Mutations in a minibinder against an archaeal PIN domain protein

Target, a PIN domain-containing protein from Archaea: MRWILDACTLIYLIKTDLFSKFMNLTEYSVVIDSSVYQEVVIKGKAGSFPDASTAEISLNKFKIPVISIDITEELAQFRDPGESSCYILAKEEGVCLTSDDRAYKKFLNAGQKVVRLDSFYFEKLNQNKLTKAEFINILKKLESINATKPKSILFFMEKLQKRRGVEQND

Starting binder, 78 residues: NDDDDRVLFIELKGVTWVVIFAKDGSAKVIFVTEESIYSAFVDKDGNVEFGESSKNITEQDKKDVLESVRLAREKLAQ

Co-folded model of the target and the binder:
């Protein structure tokens, strides 16, 4: 099992300062496609985007593989190199991790395994790898950059309350 | 319709409070302490109703819920 980060998810992990925490929480390998690296790091540096240098440092620190694949056929279908590469890589092995609703819907409609970033952290809470306070703070950070939605936050907070109400008390 | 709800995170007494406003101005308030998760509903008139799973609710807890909503309304107005 491997997580495949799209460009927006990589950027959101950098902007929220959650990249290290994400890597500490995941049990599985993490990869990106060369088109994601090109977009976030190469083009981002050329445009003097501060997140580009931070992303490069983080990718190097955690030794995240950059996989180069042929996306020619899929570009006709998806029109986005990062979406095309995530589709191919997930079809081969893994799960796309995305925070873009349009990409999420495209992958679901194509029958690919896909998870939202906020749902990833909720699952880590369910695995007892996060405290409730840590998860709420993560939601706050994601909300501040529009990486989650009010409806999703309401859903997660109601799920938290039901878990307490099921009297899983000690 | 999902975009009509407003979510605000309020820091009060060292705890993060999640305040969710409905269209009608009522609010759902969720906050986490070391021991418990509490929820409350605040109607548009300021009446507070705690969820049944909330334990050991005090008058100060009611005041804190109302203060979290007041602070959230201030942020929303900015």
């Amino acid at each position: 099992m491997r997580w495949i980060l799209d460009a927006c998810t990589l950027i959101y992990l950098i902007k929220t300062d959650l990249f290290s925490k994400f890597m500490n929480l995941t049990e599985y390998s993490v990869v990106i496609d060369s088109s994601v690296y090109q977009e976030v790091v190469i083009k981002g540096k050329a445009g003097s985007f501060p997140d580009a240098s931070t992303a490069e440092i983080s990718l190097n620190k955690f030794k995240i593989p950059v996989i180069s694949i042929d996306i020619t056929e899929e570009l006709a279908q998806f029109r986005d190199p990062g979406e095309s590469s995530c589709y191919i890589l997930a079809k081969e092995e893994g799960v796309c991790l995305t925070s873009d609703d349009r990409a999420y819907k495209k992958f679901l409609n194509a029958g690919q395994k896909v998870v939202r970033l906020d749902s990833f952290y909720f699952e880590k809470l369910n695995q007892n790898k996060l405290t409730k306070a840590e998860f709420i703070n993560i939601l706050k950070k994601l909300e501040s950059i529009n990486a989650t939605k009010p409806k999703s936050i309401l859903f997660f907070m109601e799920k938290l309350q039901k878990r307490r109400g099921v009297e899983q008390n000690d | 319709n999902d975009d009509d709800d407003r979510v605000l995170f309020i820091e009060l007494k060292g705890v993060t409070w999640v305040v969710i406003f409905a269209k009608d101005g009522s609010a759902k308030v969720i906050f986490v302490t070391e021991e418990s998760i509490y929820s409350a509903f605040v109607d548009k008139d300021g009446n507070v109703e705690f969820g049944e799973s909330s334990k050991n609710i005090t008058e100060q807890d009611k005041k804190d819920v109302l203060e979290s909503v007041r602070l959230a309304r201030e942020k929303l107005a900015q």

The site is a mostly helical surface near the end of the target sequence. It combines the nonpolar I136, L139, P150, I153, L154, M157 and L160 with the charged or polar K132, K140, E143, K151, E158, Q161 and R164. All structures and effects described here are computed predictions, unverified by measurement.

Each variant is made from, and compared with, the best design so far, called the reference. The first reference is the starting binder, which cannot be placed reliably on the target. Mutations always belong to the binder.

1. Q: F9->D puts an acid in place of an aromatic ring on strand 1, and S36->Q lengthens a polar loop residue. Neither original residue has known contacts. Does this variant gain or lose affinity? A: It is predicted to lose affinity. Its placement is also uncertain, so no particular contact accounts for the loss.

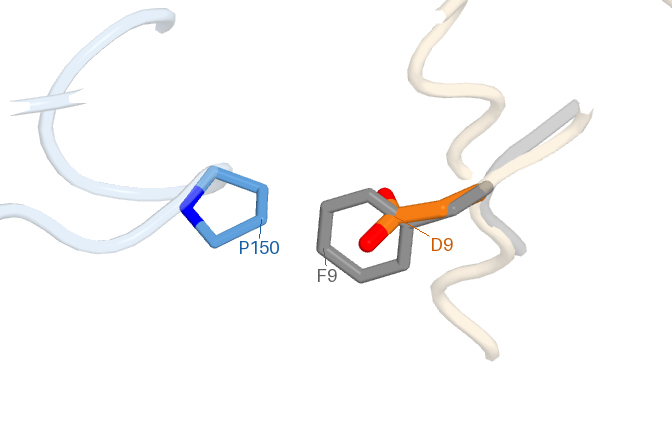
F9->D near target P150, with the old binder laid onto the new pose, the old side chain gray, the new one orange and the target residue blue. These views use one predicted model apiece and draw its polar contacts as dashes; the text follows the consensus of the predictions, so the two can differ.

2. Q: K28->L on strand 3 and K55->W in a loop replace two lysines, whose partners are unknown, with hydrophobic residues. Is that bad news for binding? A: Yes, predicted binding suffers. The added nonpolar surface yields no dependable pose, and the two effects cannot be separated.

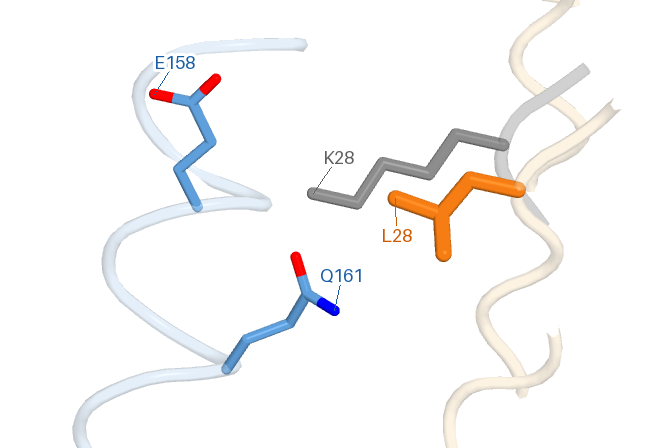
K28->L with target E158 and Q161.

3. Q: S36->A removes the hydroxyl from a loop serine with no established partner. Should it be avoided? A: Not necessarily; it is predicted to be about neutral. The binding geometry remains unresolved, and the hydroxyl seems to matter little in this setting. The reference keeps its serine.

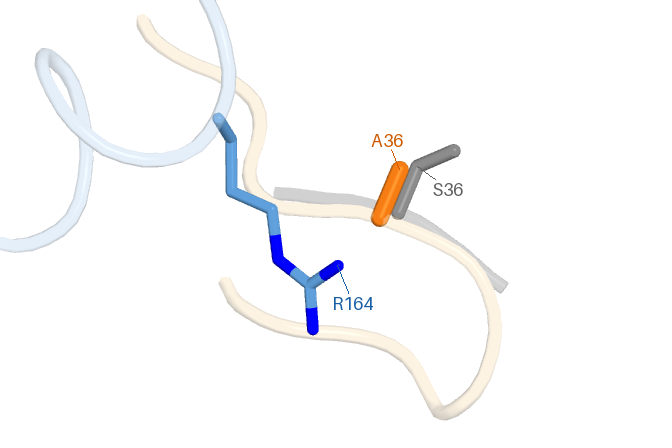
S36->A with target R164.

4. Q: F9->Q on strand 1 and I37->H on strand 4 make two hydrophobic positions, their contacts still undefined, more polar. Does the binder stick better? A: No, modelled binding is worse. Losing nonpolar surface may be the cost, but there is no trustworthy pose to confirm it.

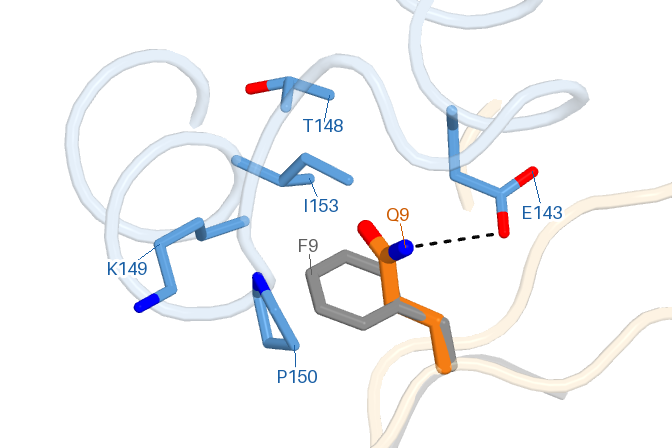
F9->Q with target E143, P150 and I153, the old binder laid onto the new pose.

5. Q: At the same two positions, F9->Y adds a hydroxyl to the ring and I37->D introduces a negative charge. What is the binding verdict? A: Unfavorable: weaker predicted binding. Aspartate generally suits strands poorly, which might contribute, though the interface is too uncertain to blame either mutation.

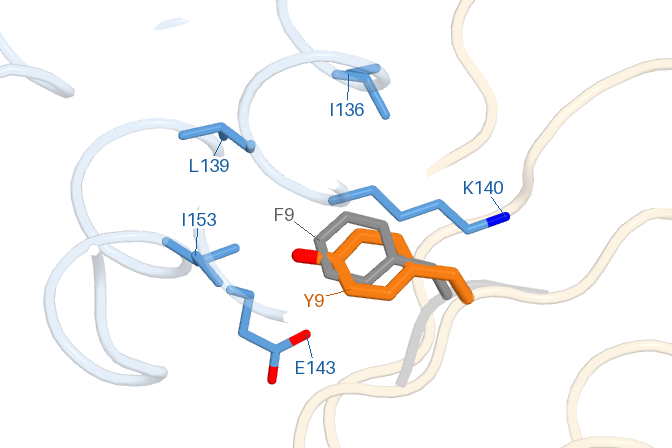
F9->Y with target I136, L139, K140, E143 and I153.

6. Q: K28->R keeps the positive charge on strand 3 but spreads it over a broader group. How does it rate as a modification? A: Neutral, most likely, with predicted binding about level. The variant still has no settled position on the target, and the mutation is not carried forward.

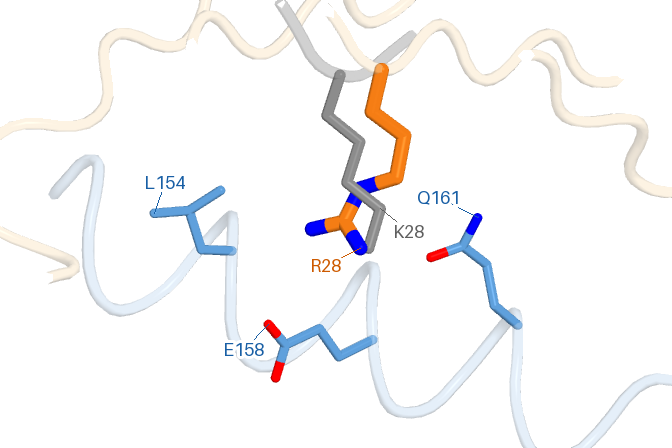
K28->R with target L154, E158 and Q161.

7. Q: F9->I trades the strand 1 ring for a smaller branched chain, and I30->L moves a branch point on strand 3. The original contacts are unknown. Is affinity gained or lost? A: The prediction is a loss. No reliable interface emerges to explain it, but keeping both positions hydrophobic is apparently not enough.

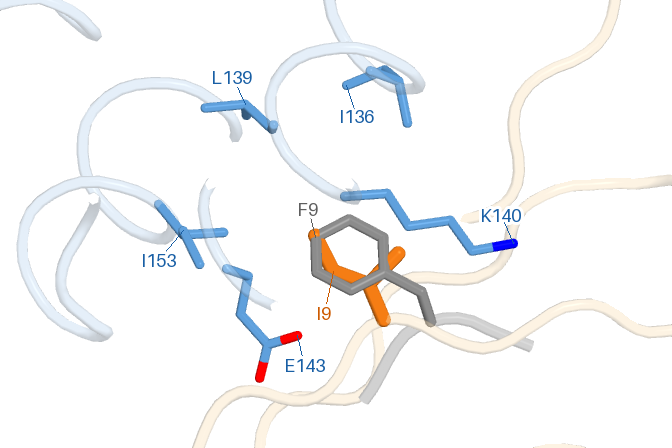
F9->I with target I136, L139, K140, E143 and I153.

8. Q: D2->R reverses a charge in the opening loop, and V18->S puts a small polar residue on strand 2. Neither old residue has an assigned partner. Is this bad news? A: Yes, computed binding suffers. Serine favors strands less than valine does, but with the pose undetermined the cause remains open.

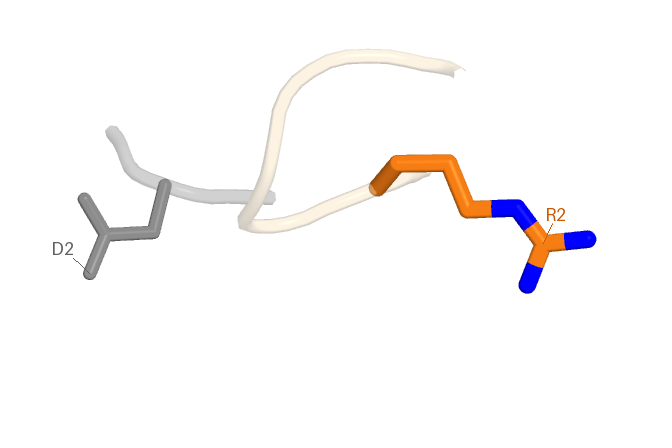
D2->R, with the old binder laid onto the new pose and no target residue near enough to draw.

9. Q: I30->F adds a ring on strand 3, and Y38->F removes a hydroxyl on strand 4, again at positions without known contacts. Should the pair be avoided? A: No, it greatly boosts predicted binding, and this variant becomes the reference. The binder now takes a well-defined position, with its F30 against target L154, M157 and E158, while its F38 makes no lasting target contact. The broad ring at 30 plausibly covers the nonpolar side of that helix, although F38 could help indirectly and neither mutation is tested alone.

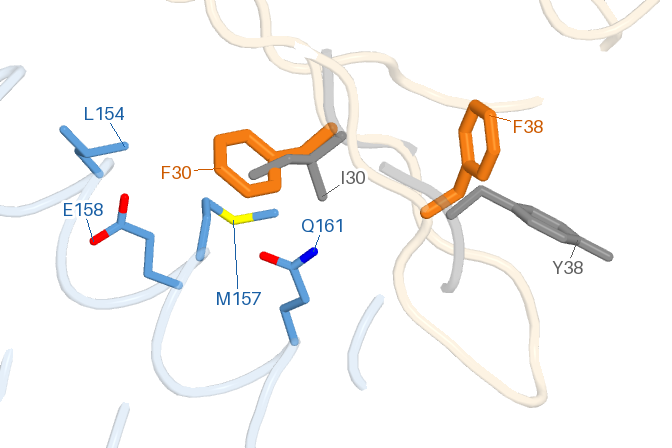
I30->F and Y38->F with target L154, M157, E158 and Q161.

10. Q: S53->K replaces a loop serine that hydrogen bonds to target Q161. Does it make the binder stick better? A: No, predicted binding stays roughly where it was, and the reference stands. The lysine finds no consistent partner on the target. The lost bond seems dispensable, perhaps because water can readily take its place.

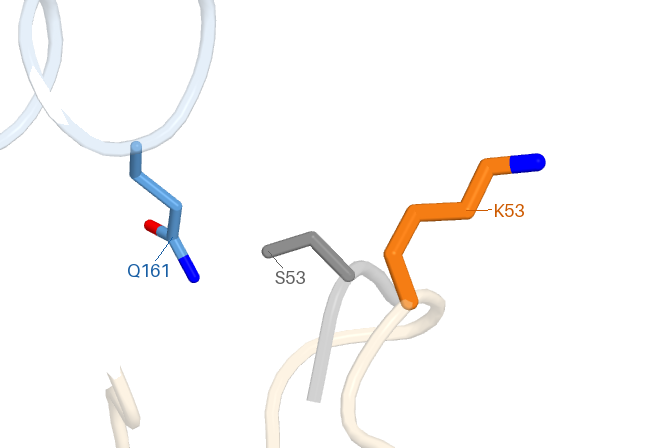
S53->K with target Q161.

11. Q: F9->I removes a ring that lies against target I136, L139, K140, E143 and I153. S39->T adds a methyl to a strand 4 serine that hydrogen bonds to target Q161. What is the verdict? A: Unfavorable: much weaker predicted binding. The isoleucine reaches only L139 and K140, the threonine touches Q161 without the hydrogen bond, and binder V32 loses contact with target K132. Poorer filling of the patch and the missing bond may both contribute.

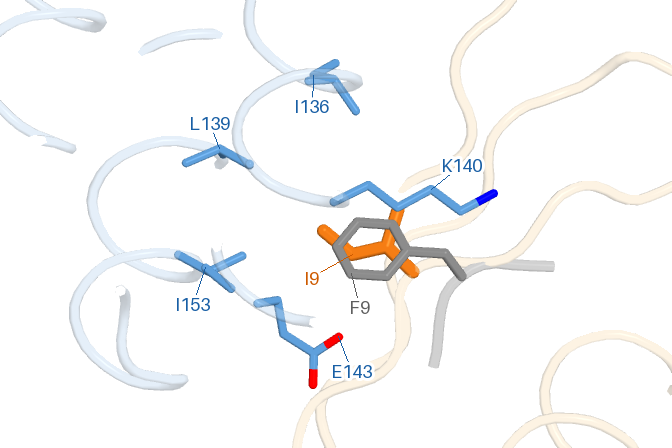
F9->I with target I136, L139, K140, E143 and I153.

12. Q: T16->V exchanges a hydroxyl for a methyl on strand 2, where the threonine rests against target I136. How does it rate? A: Harmful, most likely, as modelled binding falls. Valine still meets I136, and binder E35 gains a backbone hydrogen bond to target K132. These contacts do not explain the decline.

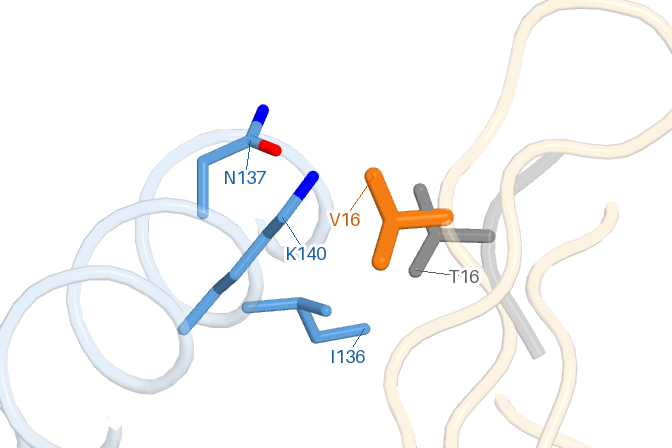
T16->V with target I136, N137 and K140.

13. Q: F9->Y adds a hydroxyl to the ring seated among target I136, L139, K140, E143 and I153. V32->I enlarges a strand 3 residue touching target K132 and I136. Does the variant gain or lose affinity? A: It loses a great deal of predicted affinity. The tyrosine retains only I136 and K140, and binder T16 parts from I136. This happens even though the isoleucine adds target M157 and binder E34 gains contact with target T131 and hydrogen bonds to K132. The hydroxyl may be awkward to bury near L139 and I153, or the larger residue at 32 may shift the sheet.

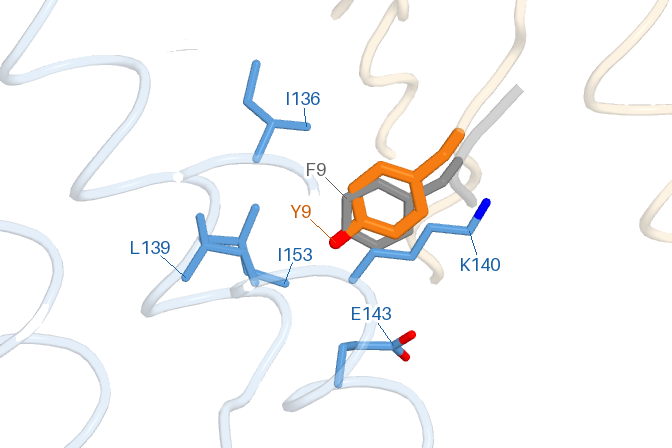
F9->Y with target I136, L139, K140, E143 and I153.

14. Q: D5->M replaces a loop aspartate that only grazes target P150, and F30->L removes the ring lying on target L154, M157 and E158. Is that bad news for binding? A: Yes, binding is expected to suffer. Methionine settles against target P150 and K151, while leucine meets M157 and Q161 but gives up L154 and E158. Reduced coverage of the helix probably outweighs anything gained in the loop.

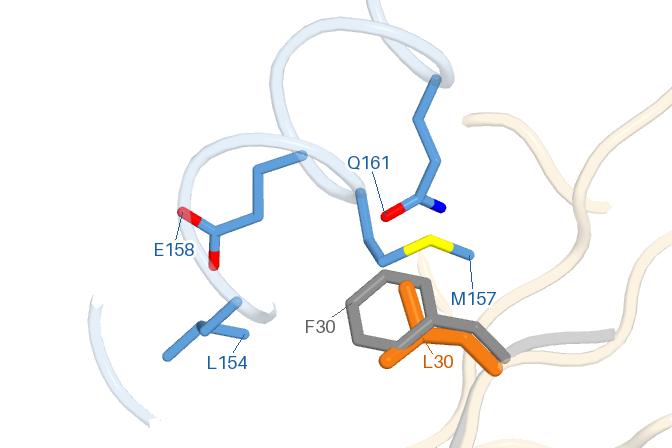
F30->L with target L154, M157, E158 and Q161.

15. Q: D2->I removes a loop acid that touches target K151, and F9->E puts an acid in place of the ring contacting target I136, L139, K140, E143 and I153. Should this pair be avoided? A: Yes, predicted binding drops sharply, and the binder can no longer be placed with confidence. A carboxylate probably fits badly among nonpolar residues and beside E143. Losing the negative charge near K151 may add to the cost.

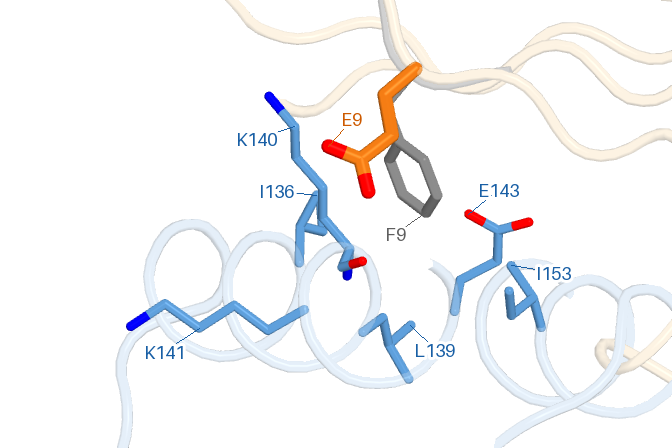
F9->E with target I136, L139, K140, E143 and I153, the variant laid onto the earlier design's pose.

16. Q: I20->H puts a polar ring on strand 2, where isoleucine touches target L154. F30->I restores the starting residue where phenylalanine covers target L154, M157 and E158. Does the binder stick better? A: No, modelled binding is far worse. Histidine keeps the L154 contact and binder V7 gains one, but the isoleucine at 30 reaches only M157. This fits a need for a broad side chain there, though histidine's polarity beside L154 could also be responsible.

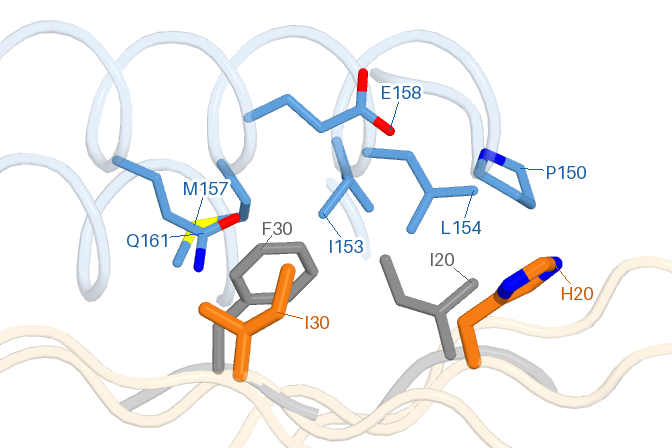
F30->I and I20->H with target P150, I153, L154, M157, E158 and Q161.

17. Q: D5->L makes the loop residue that brushes target P150 hydrophobic. What is the binding verdict? A: Favorable: stronger predicted binding, and the variant becomes the reference. Leucine makes fuller contact with P150, whose nonpolar ring probably suits it better than it suits a charged aspartate. Methionine may have offered something similar in variant 14, masked by the accompanying mutation.

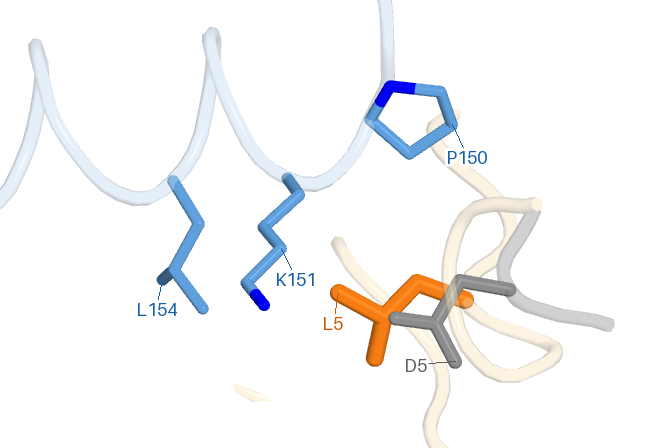
D5->L with target P150, K151 and L154.

18. Q: L8->A shortens a strand 1 residue with no persistent target contact. I37->M puts a flexible chain on strand 4, where isoleucine touches target K132, M157 and L160. How does the pair rate? A: Beneficial, most likely: predicted binding improves, and both mutations are kept. Alanine also stays clear of the target, while methionine exchanges the old partners for target R164. Binder V7, I20 and F30 gain contacts with target E143, I153 and Q161 respectively, and binder S53 loses its hydrogen bond to Q161. The sheet may be settling into a better fit, but neither mutation can be credited separately.

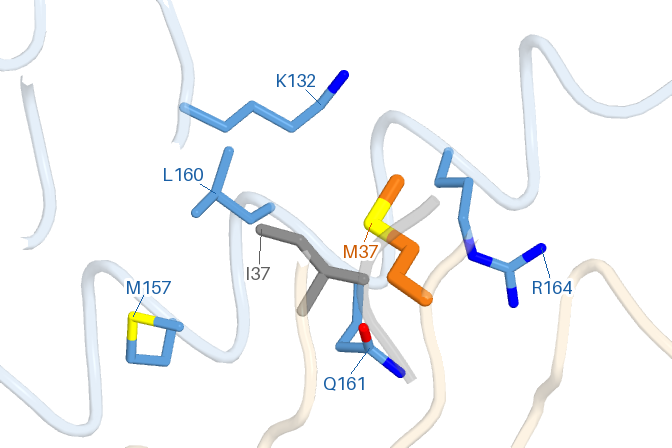
I37->M with target K132, M157, L160, Q161 and R164.

The best design overall is variant 18, which carries D5->L, L8->A, I30->F, I37->M and Y38->F. Its interface is modelled with confidence, and it is predicted to bind far better than the start.

Final binder: NDDDLRVAFIELKGVTWVVIFAKDGSAKVFFVTEESMFSAFVDKDGNVEFGESSKNITEQDKKDVLESVRLAREKLAQ

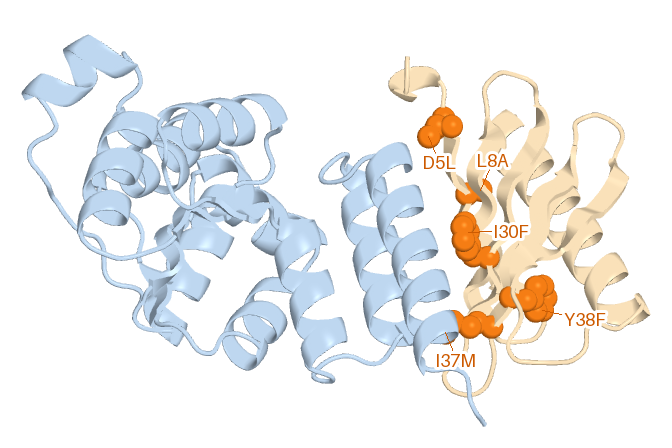
The whole final complex, with the target pale blue, the binder pale orange and the side chains that differ from the start shown as orange spheres.

The predictions favor a binder that lays a largely hydrophobic sheet across the target's helices, with phenylalanine at positions 9 and 30. Binder F9 sits among target I136, L139, K140, E143 and I153, while binder F30 covers target L154, M157, E158 and Q161. Every variant that replaces either ring fares worse, although each also carries a second mutation. Around the rings, the aliphatic V7, V18, I20 and V32 of the binder extend the packing. At the edges, leucine is favored over aspartate at binder position 5, against target P150, and methionine at 37, beside target R164, is favored in combination with alanine at 8.

Polar partners border this center in the final model. Binder D2, E11 and E34 form salt bridges with target K151, K140 and K132 respectively, and E34 also hydrogen bonds to the target backbone at K132 and A133. Binder K28 pairs with target E158, and binder S39 hydrogen bonds to target Q161. The individual worth of these contacts is not established.

The predictions argue against smaller, polar or charged residues at binder position 9, including tyrosine, and against leucine or isoleucine at 30. They also discourage adding hydrophobicity indiscriminately, since threonine is preferred to valine at binder position 16 even beside the target's nonpolar I136.